User: The target is a DUF3168 domain-containing protein from Comamonas, possibly just one domain of it: MSTRFLTLAKAVEALLQQDPPVAEHVERNRSRVIPAQVPTAAVVRQGQAQVDQVAGKQQHQTWLTAVLVDCYGRAQSGGAAADEVADGVLQAVQQRMQQDPSLGKLVGGIALQGIEWDFDVDGEATACATATFYVRHATSAADLT

The starting design is a 63-residue minibinder: SKMTLEELREFLEEKGFTGLTESKVIFLLAEVNTYGATEDEILEIVKKVVEDFKEYDEYVENN

The two are predicted to dock like this:
Amino acid sequence: MSTRFLTLAKAVEALLQQDPPVAEHVERNRSRVIPAQVPTAAVVRQGQAQVDQVAGKQQHQTWLTAVLVDCYGRAQSGGAAADEVADGVLQAVQQRMQQDPSLGKLVGGIALQGIEWDFDVDGEATACATATFYVRHATSAADLT
Amino acid sequence: SKMTLEELREFLEEKGFTGLTESKVIFLLAEVNTYGATEDEILEIVKKVVEDFKEYDEYVENN
């Protein structure tokens, strides 16, 4: 039995893995170290969750939860620079998130909050763009499902 | 072209959008700053997202 928070992270991971996947590797809650042979990766991470304090609700709580997606790109044969490769992954992630903004009714909406770039990841000419998505959703008040 | 949280709260009050919790306003700010280039576009985003809030809250209440 998983809380809704892990369920949401799994749902985002699955959405990004759908054919065609947004990157060669799509993973969840992994460390930032990606094998050198992998040209593109998207890593879904759980961020902070903030309860919405709405008076009168007893069976459910609503939440604003951050889901982060680290979009990795490496310069490989073929000439594209690492930042261009990571930008392509970022674009694909945003496009995919817009295709199913309710995650099959798991959420009430997904909003892009911001992007943070890192152009010198692990010294391997790797670029990373981390997108933060706000997700509005409910849980059972009793056990967070 | 980024709106601050305070600017959005003033905009919402001016346009008559009341009863929004803090988390809803924070979510709305992200949507507005991602897609809203003009005041008319911002207003349309607010209307749509507020309607989505109501639909989801009703869905949760009924399920």

How does it sit?

Expert: Its second and third helices lie against the target's strands and nearby loops. Binder T21 and S23 hydrogen-bond to target D52, while binder I26 and F27 rest on target L64 and Y134. Binder T34 and Y35 add hydrogen bonds farther along helix 2. On helix 3, binder D57 forms a salt bridge with target R136, and binder Y56 lies against target V107, G108 and H137.

All structures and outcomes here are computed, so experiments could tell a different story. Each mutant is compared with the template, the best design up to that point.

User: Would F27W be expected to raise or lower binding?

Expert: Lower it sharply, most likely. Binder F27 sits mid-helix against target L64, G109, I110, A111, Y134 and R136. With tryptophan, no reliable bound arrangement emerges, suggesting the double ring suits this spot poorly. F27 stays.

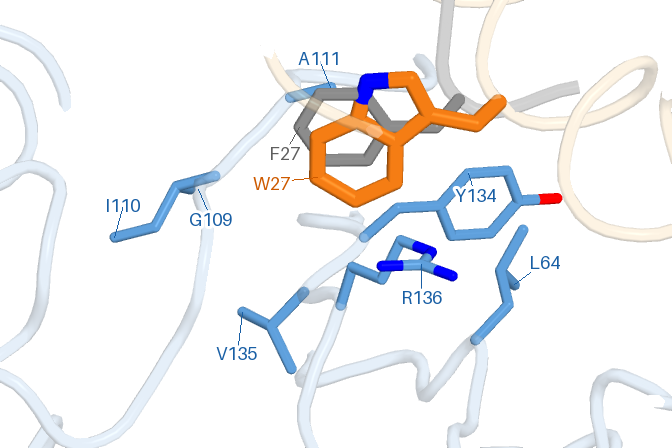
F27W near target L64, A111 and Y134, with the old side chain gray, the new one orange and target residues blue. In every panel, a dashed line is a polar contact in that particular model; only those that persist from model to model count as bonds in the text.

User: Is A30I+E61Y bad news for binding?

Expert: Yes, predicted binding suffers. In helix 2, binder A30 only grazes the target, whereas isoleucine presses on target A111, Q113 and Y134. Meanwhile binder F27 loses target L64, Y134 and R136, so the added bulk may lever it away. Binder Y61 makes no lasting contact, but its share of the loss is unknown. Neither edit is kept.

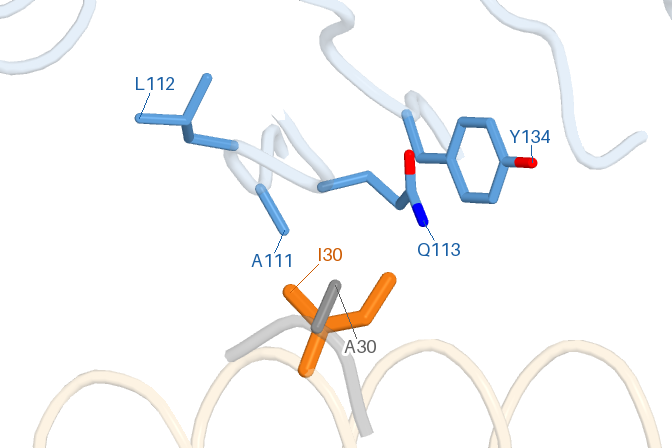
A30I beside target A111, L112, Q113 and Y134.

User: Does E31Y+L43E compromise recognition of the target?

Expert: No, predicted recognition is about the same. Binder position 31 leans on target A111 as either glutamate or tyrosine, and position 43 in helix 3 stays off the interface. The template stands.

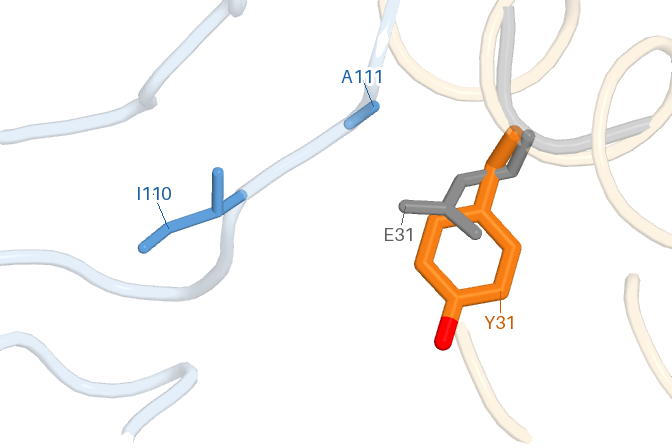
E31Y beside target I110 and A111.

User: Tell me whether A30V affects binding.

Expert: It seems to: predicted binding weakens greatly, with no dependable docking. Binder A30 lies close to target A111, L112, Q113 and Y134. Valine and isoleucine both branch near the backbone, which may crowd this gap or strain the helix, though the contacts don't explain why the smaller one fares worse. A30 stays.

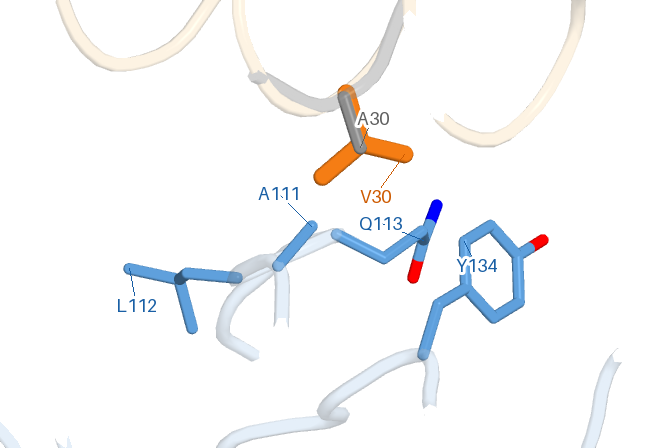
A30V laid onto the template's pose, near target A111, Q113 and Y134.

User: Plainly, does Y56R+E61L help or harm?

Expert: It harms predicted binding badly, leaving no convincing complex. Binder Y56 packs against target V107, G108 and H137 and hydrogen-bonds to the backbone of target L106 and A138. Arginine gives up the ring and brings positive charge near target K105 and R136, a plausible cause. However, binder E61, which just brushes target K57, changes too. Both edits are dropped.

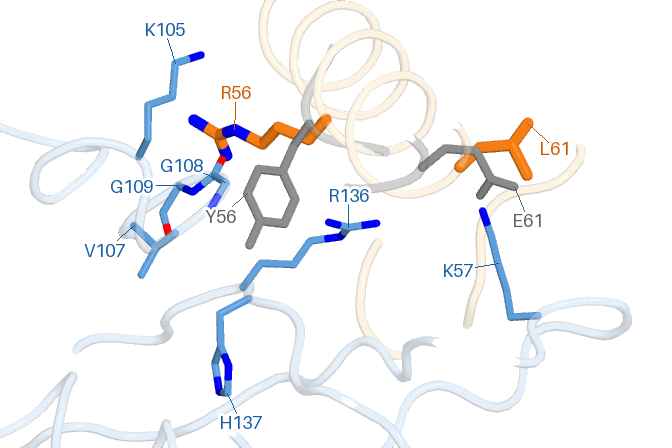
Y56R+E61L laid onto the template's pose, near target K57, K105, V107 and R136.

User: Can you tell me whether S23T damages the interface?

Expert: No, it likely benefits binding. Near the start of helix 2, threonine keeps serine's hydrogen bond to target D52 and its packing on target D52 and L64. It adds contact with target Q50 and a backbone hydrogen bond to target D52. The extra methyl probably snugs the fit while preserving the hydroxyl. This mutant becomes the template.

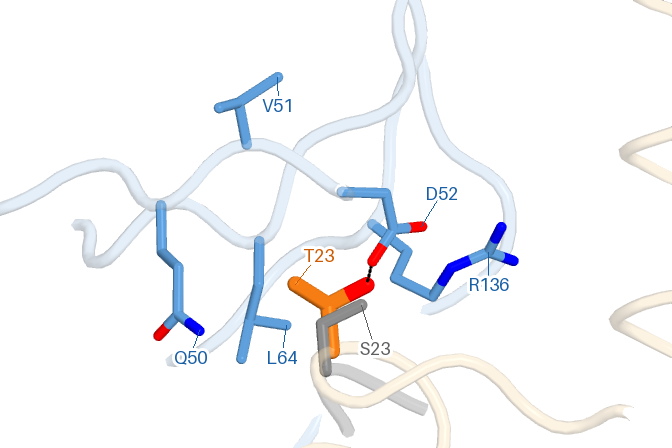
S23T among target Q50, D52, L64 and R136.

User: Would E22R be expected to raise or lower binding?

Expert: Neither, most likely. Binder position 22 only skims target Q50 and D52 with either side chain, which may be why reversing its charge matters so little. E22 stays.

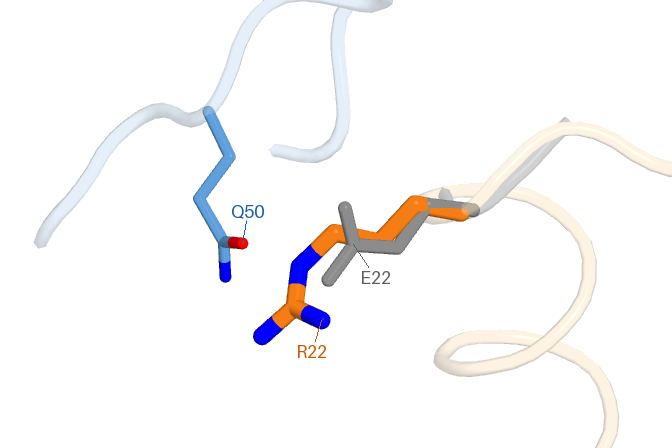
E22R beside target Q50.

User: Is F27W bad news on this template?

Expert: Yes, predicted binding suffers heavily. This time tryptophan docks, keeping phenylalanine's partners and adding target V135. Binder K24 gains a salt bridge to target D52 and binder A30 meets target Y134, while binder Y56 loses target V107. These contacts don't readily explain so large a drop, but they show that more contact need not mean a better design. F27 stays.

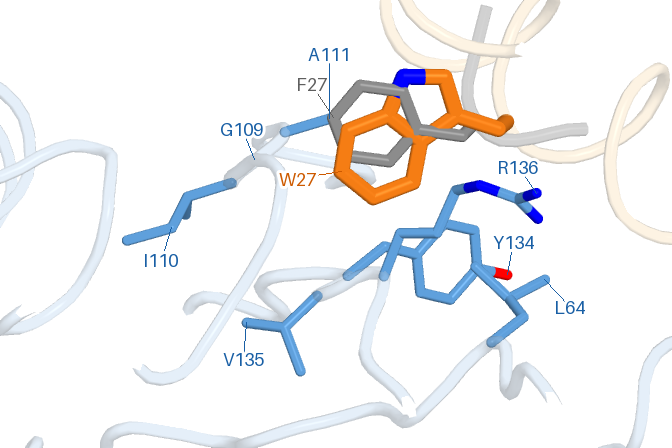
F27W among target L64, A111, Y134, V135 and R136.

User: Does K24Q+Y56W compromise recognition?

Expert: No, recognition is predicted to improve. Glutamine at binder position 24 still rests on target R136, but without lysine's like charge. Tryptophan at 56 keeps target V107 and G108, trading target H137 and a backbone hydrogen bond at target A138 for packing on target K105 and L106.

Elsewhere, binder E22 gains a hydrogen bond to target Q50 and binder Y59 meets target K105, while binder Y35 loses target Q98 and binder V60 loses target H60. Reduced repulsion and broader loop coverage could each contribute, so neither edit gets sole credit. Both enter the template.

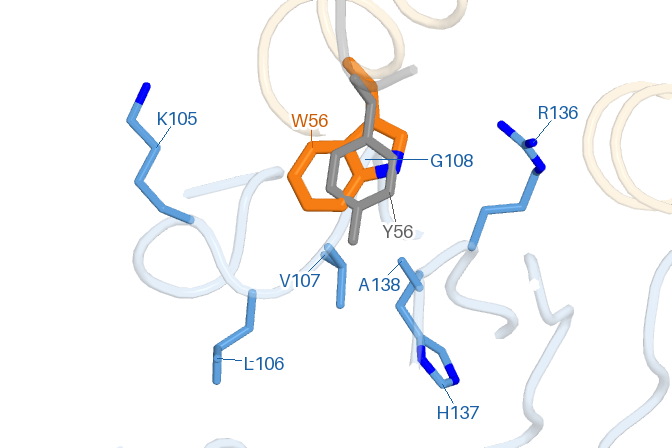
Y56W beside target K105, L106, V107, G108 and H137.

User: Tell me whether E22D affects binding.

Expert: It doesn't appear to in the predictions. The shorter aspartate loses binder E22's hydrogen bond to target Q50, so that bond probably contributes little. The template is unchanged.

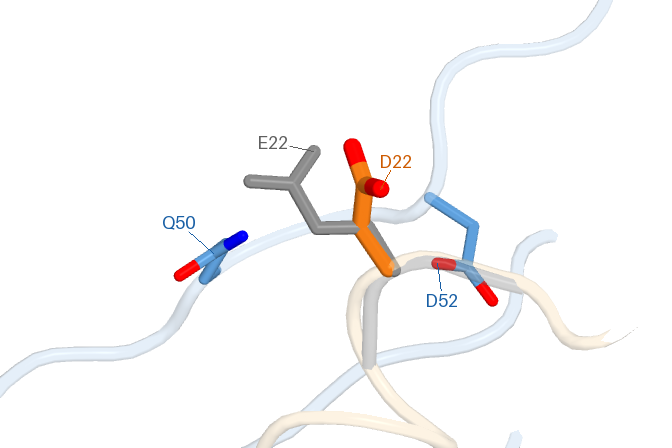
E22D beside target Q50 and D52.

User: Plainly, does T21H+T23L help or harm?

Expert: It harms predicted binding severely, and no trustworthy placement emerges. Binder T21, in the loop before helix 2, and binder T23 both hydrogen-bond to target D52, with T23 also bonding to target R136 in this template. The pair of edits replaces both hydroxyls with bulkier groups, probably breaking that polar anchor, though their separate effects are unknown. Both threonines stay.

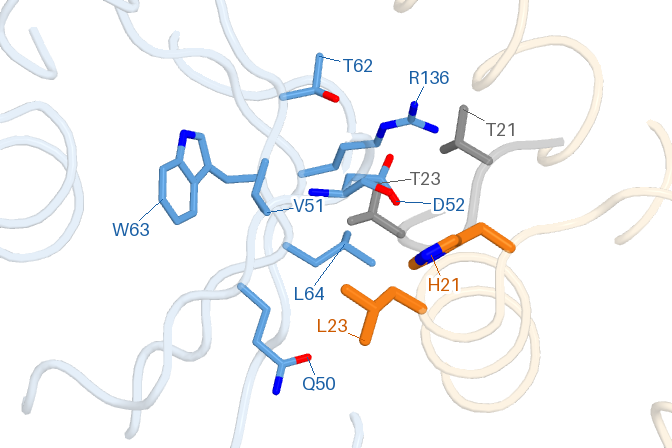
T21H+T23L near target Q50, D52, L64 and R136.

User: Can you tell me whether Q24Y+Y59E damages the interface?

Expert: Yes, binding likely suffers a great deal. Tyrosine at binder position 24 hardly reaches target R136, where glutamine packed. Glutamate at 59 in helix 3 loses tyrosine's contact with target K105, despite the opposite charges. Binder E22's hydrogen bond goes too, while binder Y35, F53 and V60 pick up contacts. Lost packing on the two long basic side chains may be the cost, but the edits can't be separated. Neither is kept.

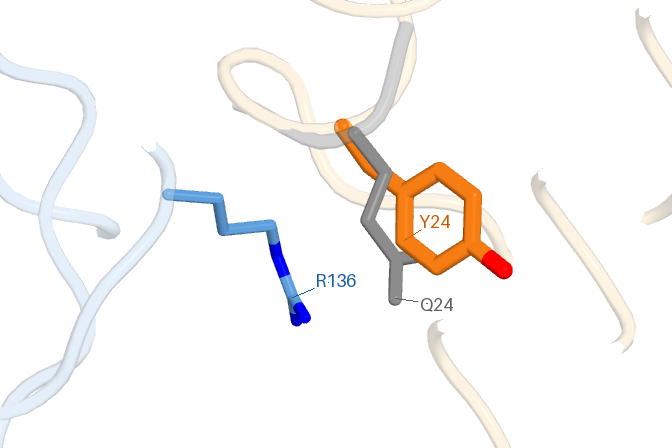
Q24Y beside target R136.

User: Would F27I be expected to raise or lower binding?

Expert: Lower it greatly, most likely, with no credible bound structure. Isoleucine is hydrophobic, but probably can't mimic the flat ring that binder F27 lays across target L64, G109, I110, A111 and Y134. F27 stays.

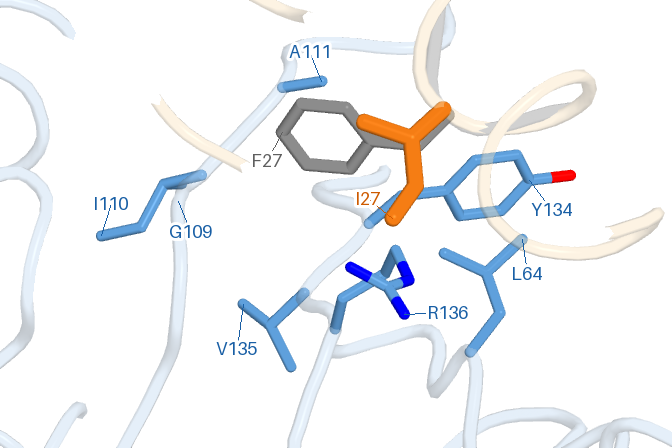
F27I laid onto the template's pose, near target L64, A111 and Y134.

User: Is F27Y bad news for binding?

Expert: No, the prediction is neutral news. Tyrosine keeps phenylalanine's contacts, reaches target R136 and hydrogen-bonds to the backbone of target I110, while binder E22 loses its bond to target Q50. Keeping a single aromatic ring seems to be what matters. With no clear gain, F27 stays.

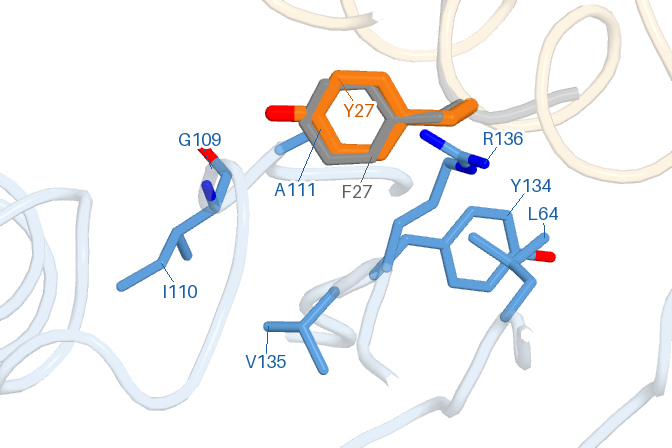
F27Y among target L64, I110, Y134 and R136.

User: Does I26L compromise recognition?

Expert: No, predicted recognition is essentially unaffected. Leucine at this helix 2 position keeps target L64 but loses target Y134, and binder E22 gains a backbone hydrogen bond to target D52. Either hydrophobic shape seems adequate, and I26 stays.

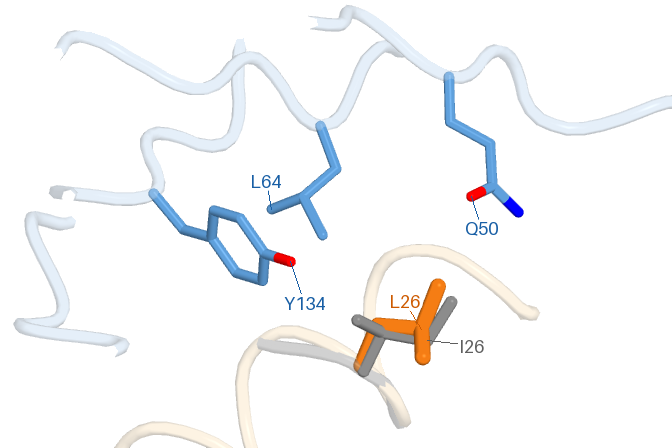
I26L near target Q50, L64 and Y134.

User: Tell me whether F27N affects binding.

Expert: It seems to: predicted binding weakens drastically, and the binder finds no reliable seat. Small, polar asparagine probably can't cover the surface that binder F27 occupies around target L64, A111 and Y134. The edit is dropped.

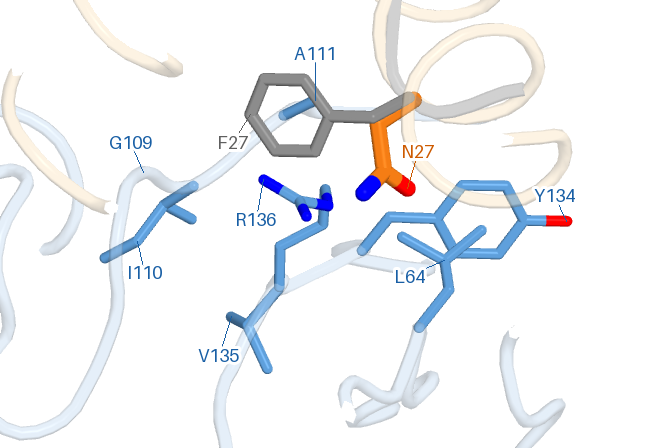
F27N laid onto the template's pose, near target L64, A111 and Y134.

User: Plainly, does T23S+W56F help or harm?

Expert: It harms predicted binding greatly. Serine at binder position 23 keeps the hydrogen bonds but stops packing on target D52. Phenylalanine at 56 holds target V107 and G108 and gains H137, yet loses target K105 and L106. Binder Y59 also loses target K105. Serine already trailed threonine when compared alone, so the smaller ring can't take all the blame. Neither edit is kept.

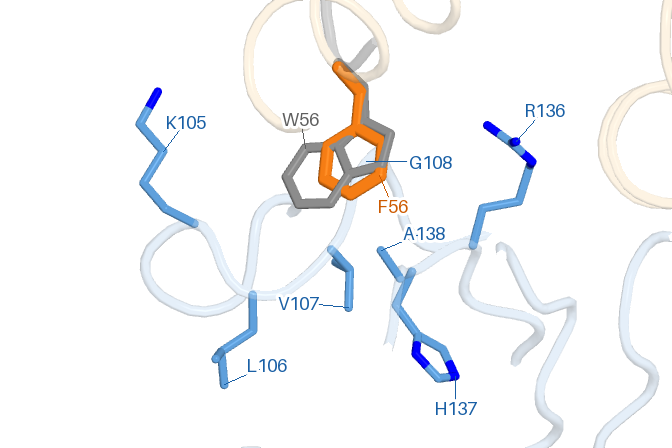
W56F beside target K105, L106, V107, G108 and H137.

User: Which design comes out best overall?

Expert: The one carrying S23T+K24Q+Y56W, with a confidently modelled interface and far better predicted binding than the start: SKMTLEELREFLEEKGFTGLTETQVIFLLAEVNTYGATEDEILEIVKKVVEDFKEWDEYVENN

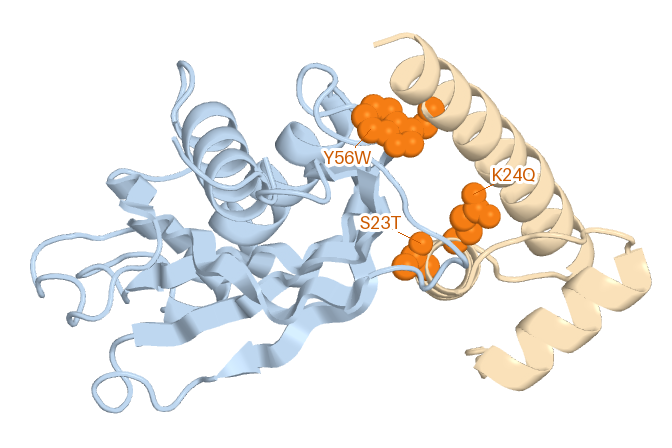
The final complex, with the target pale blue, the binder pale orange and side chains that differ from the start as orange spheres.

User: What does this target want from a binder?

Expert: The predictions favor a single aromatic ring, phenylalanine or tyrosine, at binder position 27, over target L64, G109 to A111 and Y134. Isoleucine or leucine serves beside it at 26, and alanine suits 30. Target D52 is best met by small hydroxyl side chains at binder positions 21 and 23, with threonine preferred at 23.

They also favor, as a pair, neutral glutamine at binder position 24 against target R136 and tryptophan at 56 along target K105 to G108, with binder Y59 on target K105. Binder T34 and Y35 supply hydrogen bonds to target L112 and Q94, though their importance is untested. Binder positions 22, 31 and 43 appear tolerant.

The predictions argue against tryptophan, isoleucine or asparagine at binder position 27 and branched side chains at 30. On evidence from paired edits only, they also discourage bulk at 21 and 23, arginine or phenylalanine at 56, and tyrosine at 24 with glutamate at 59.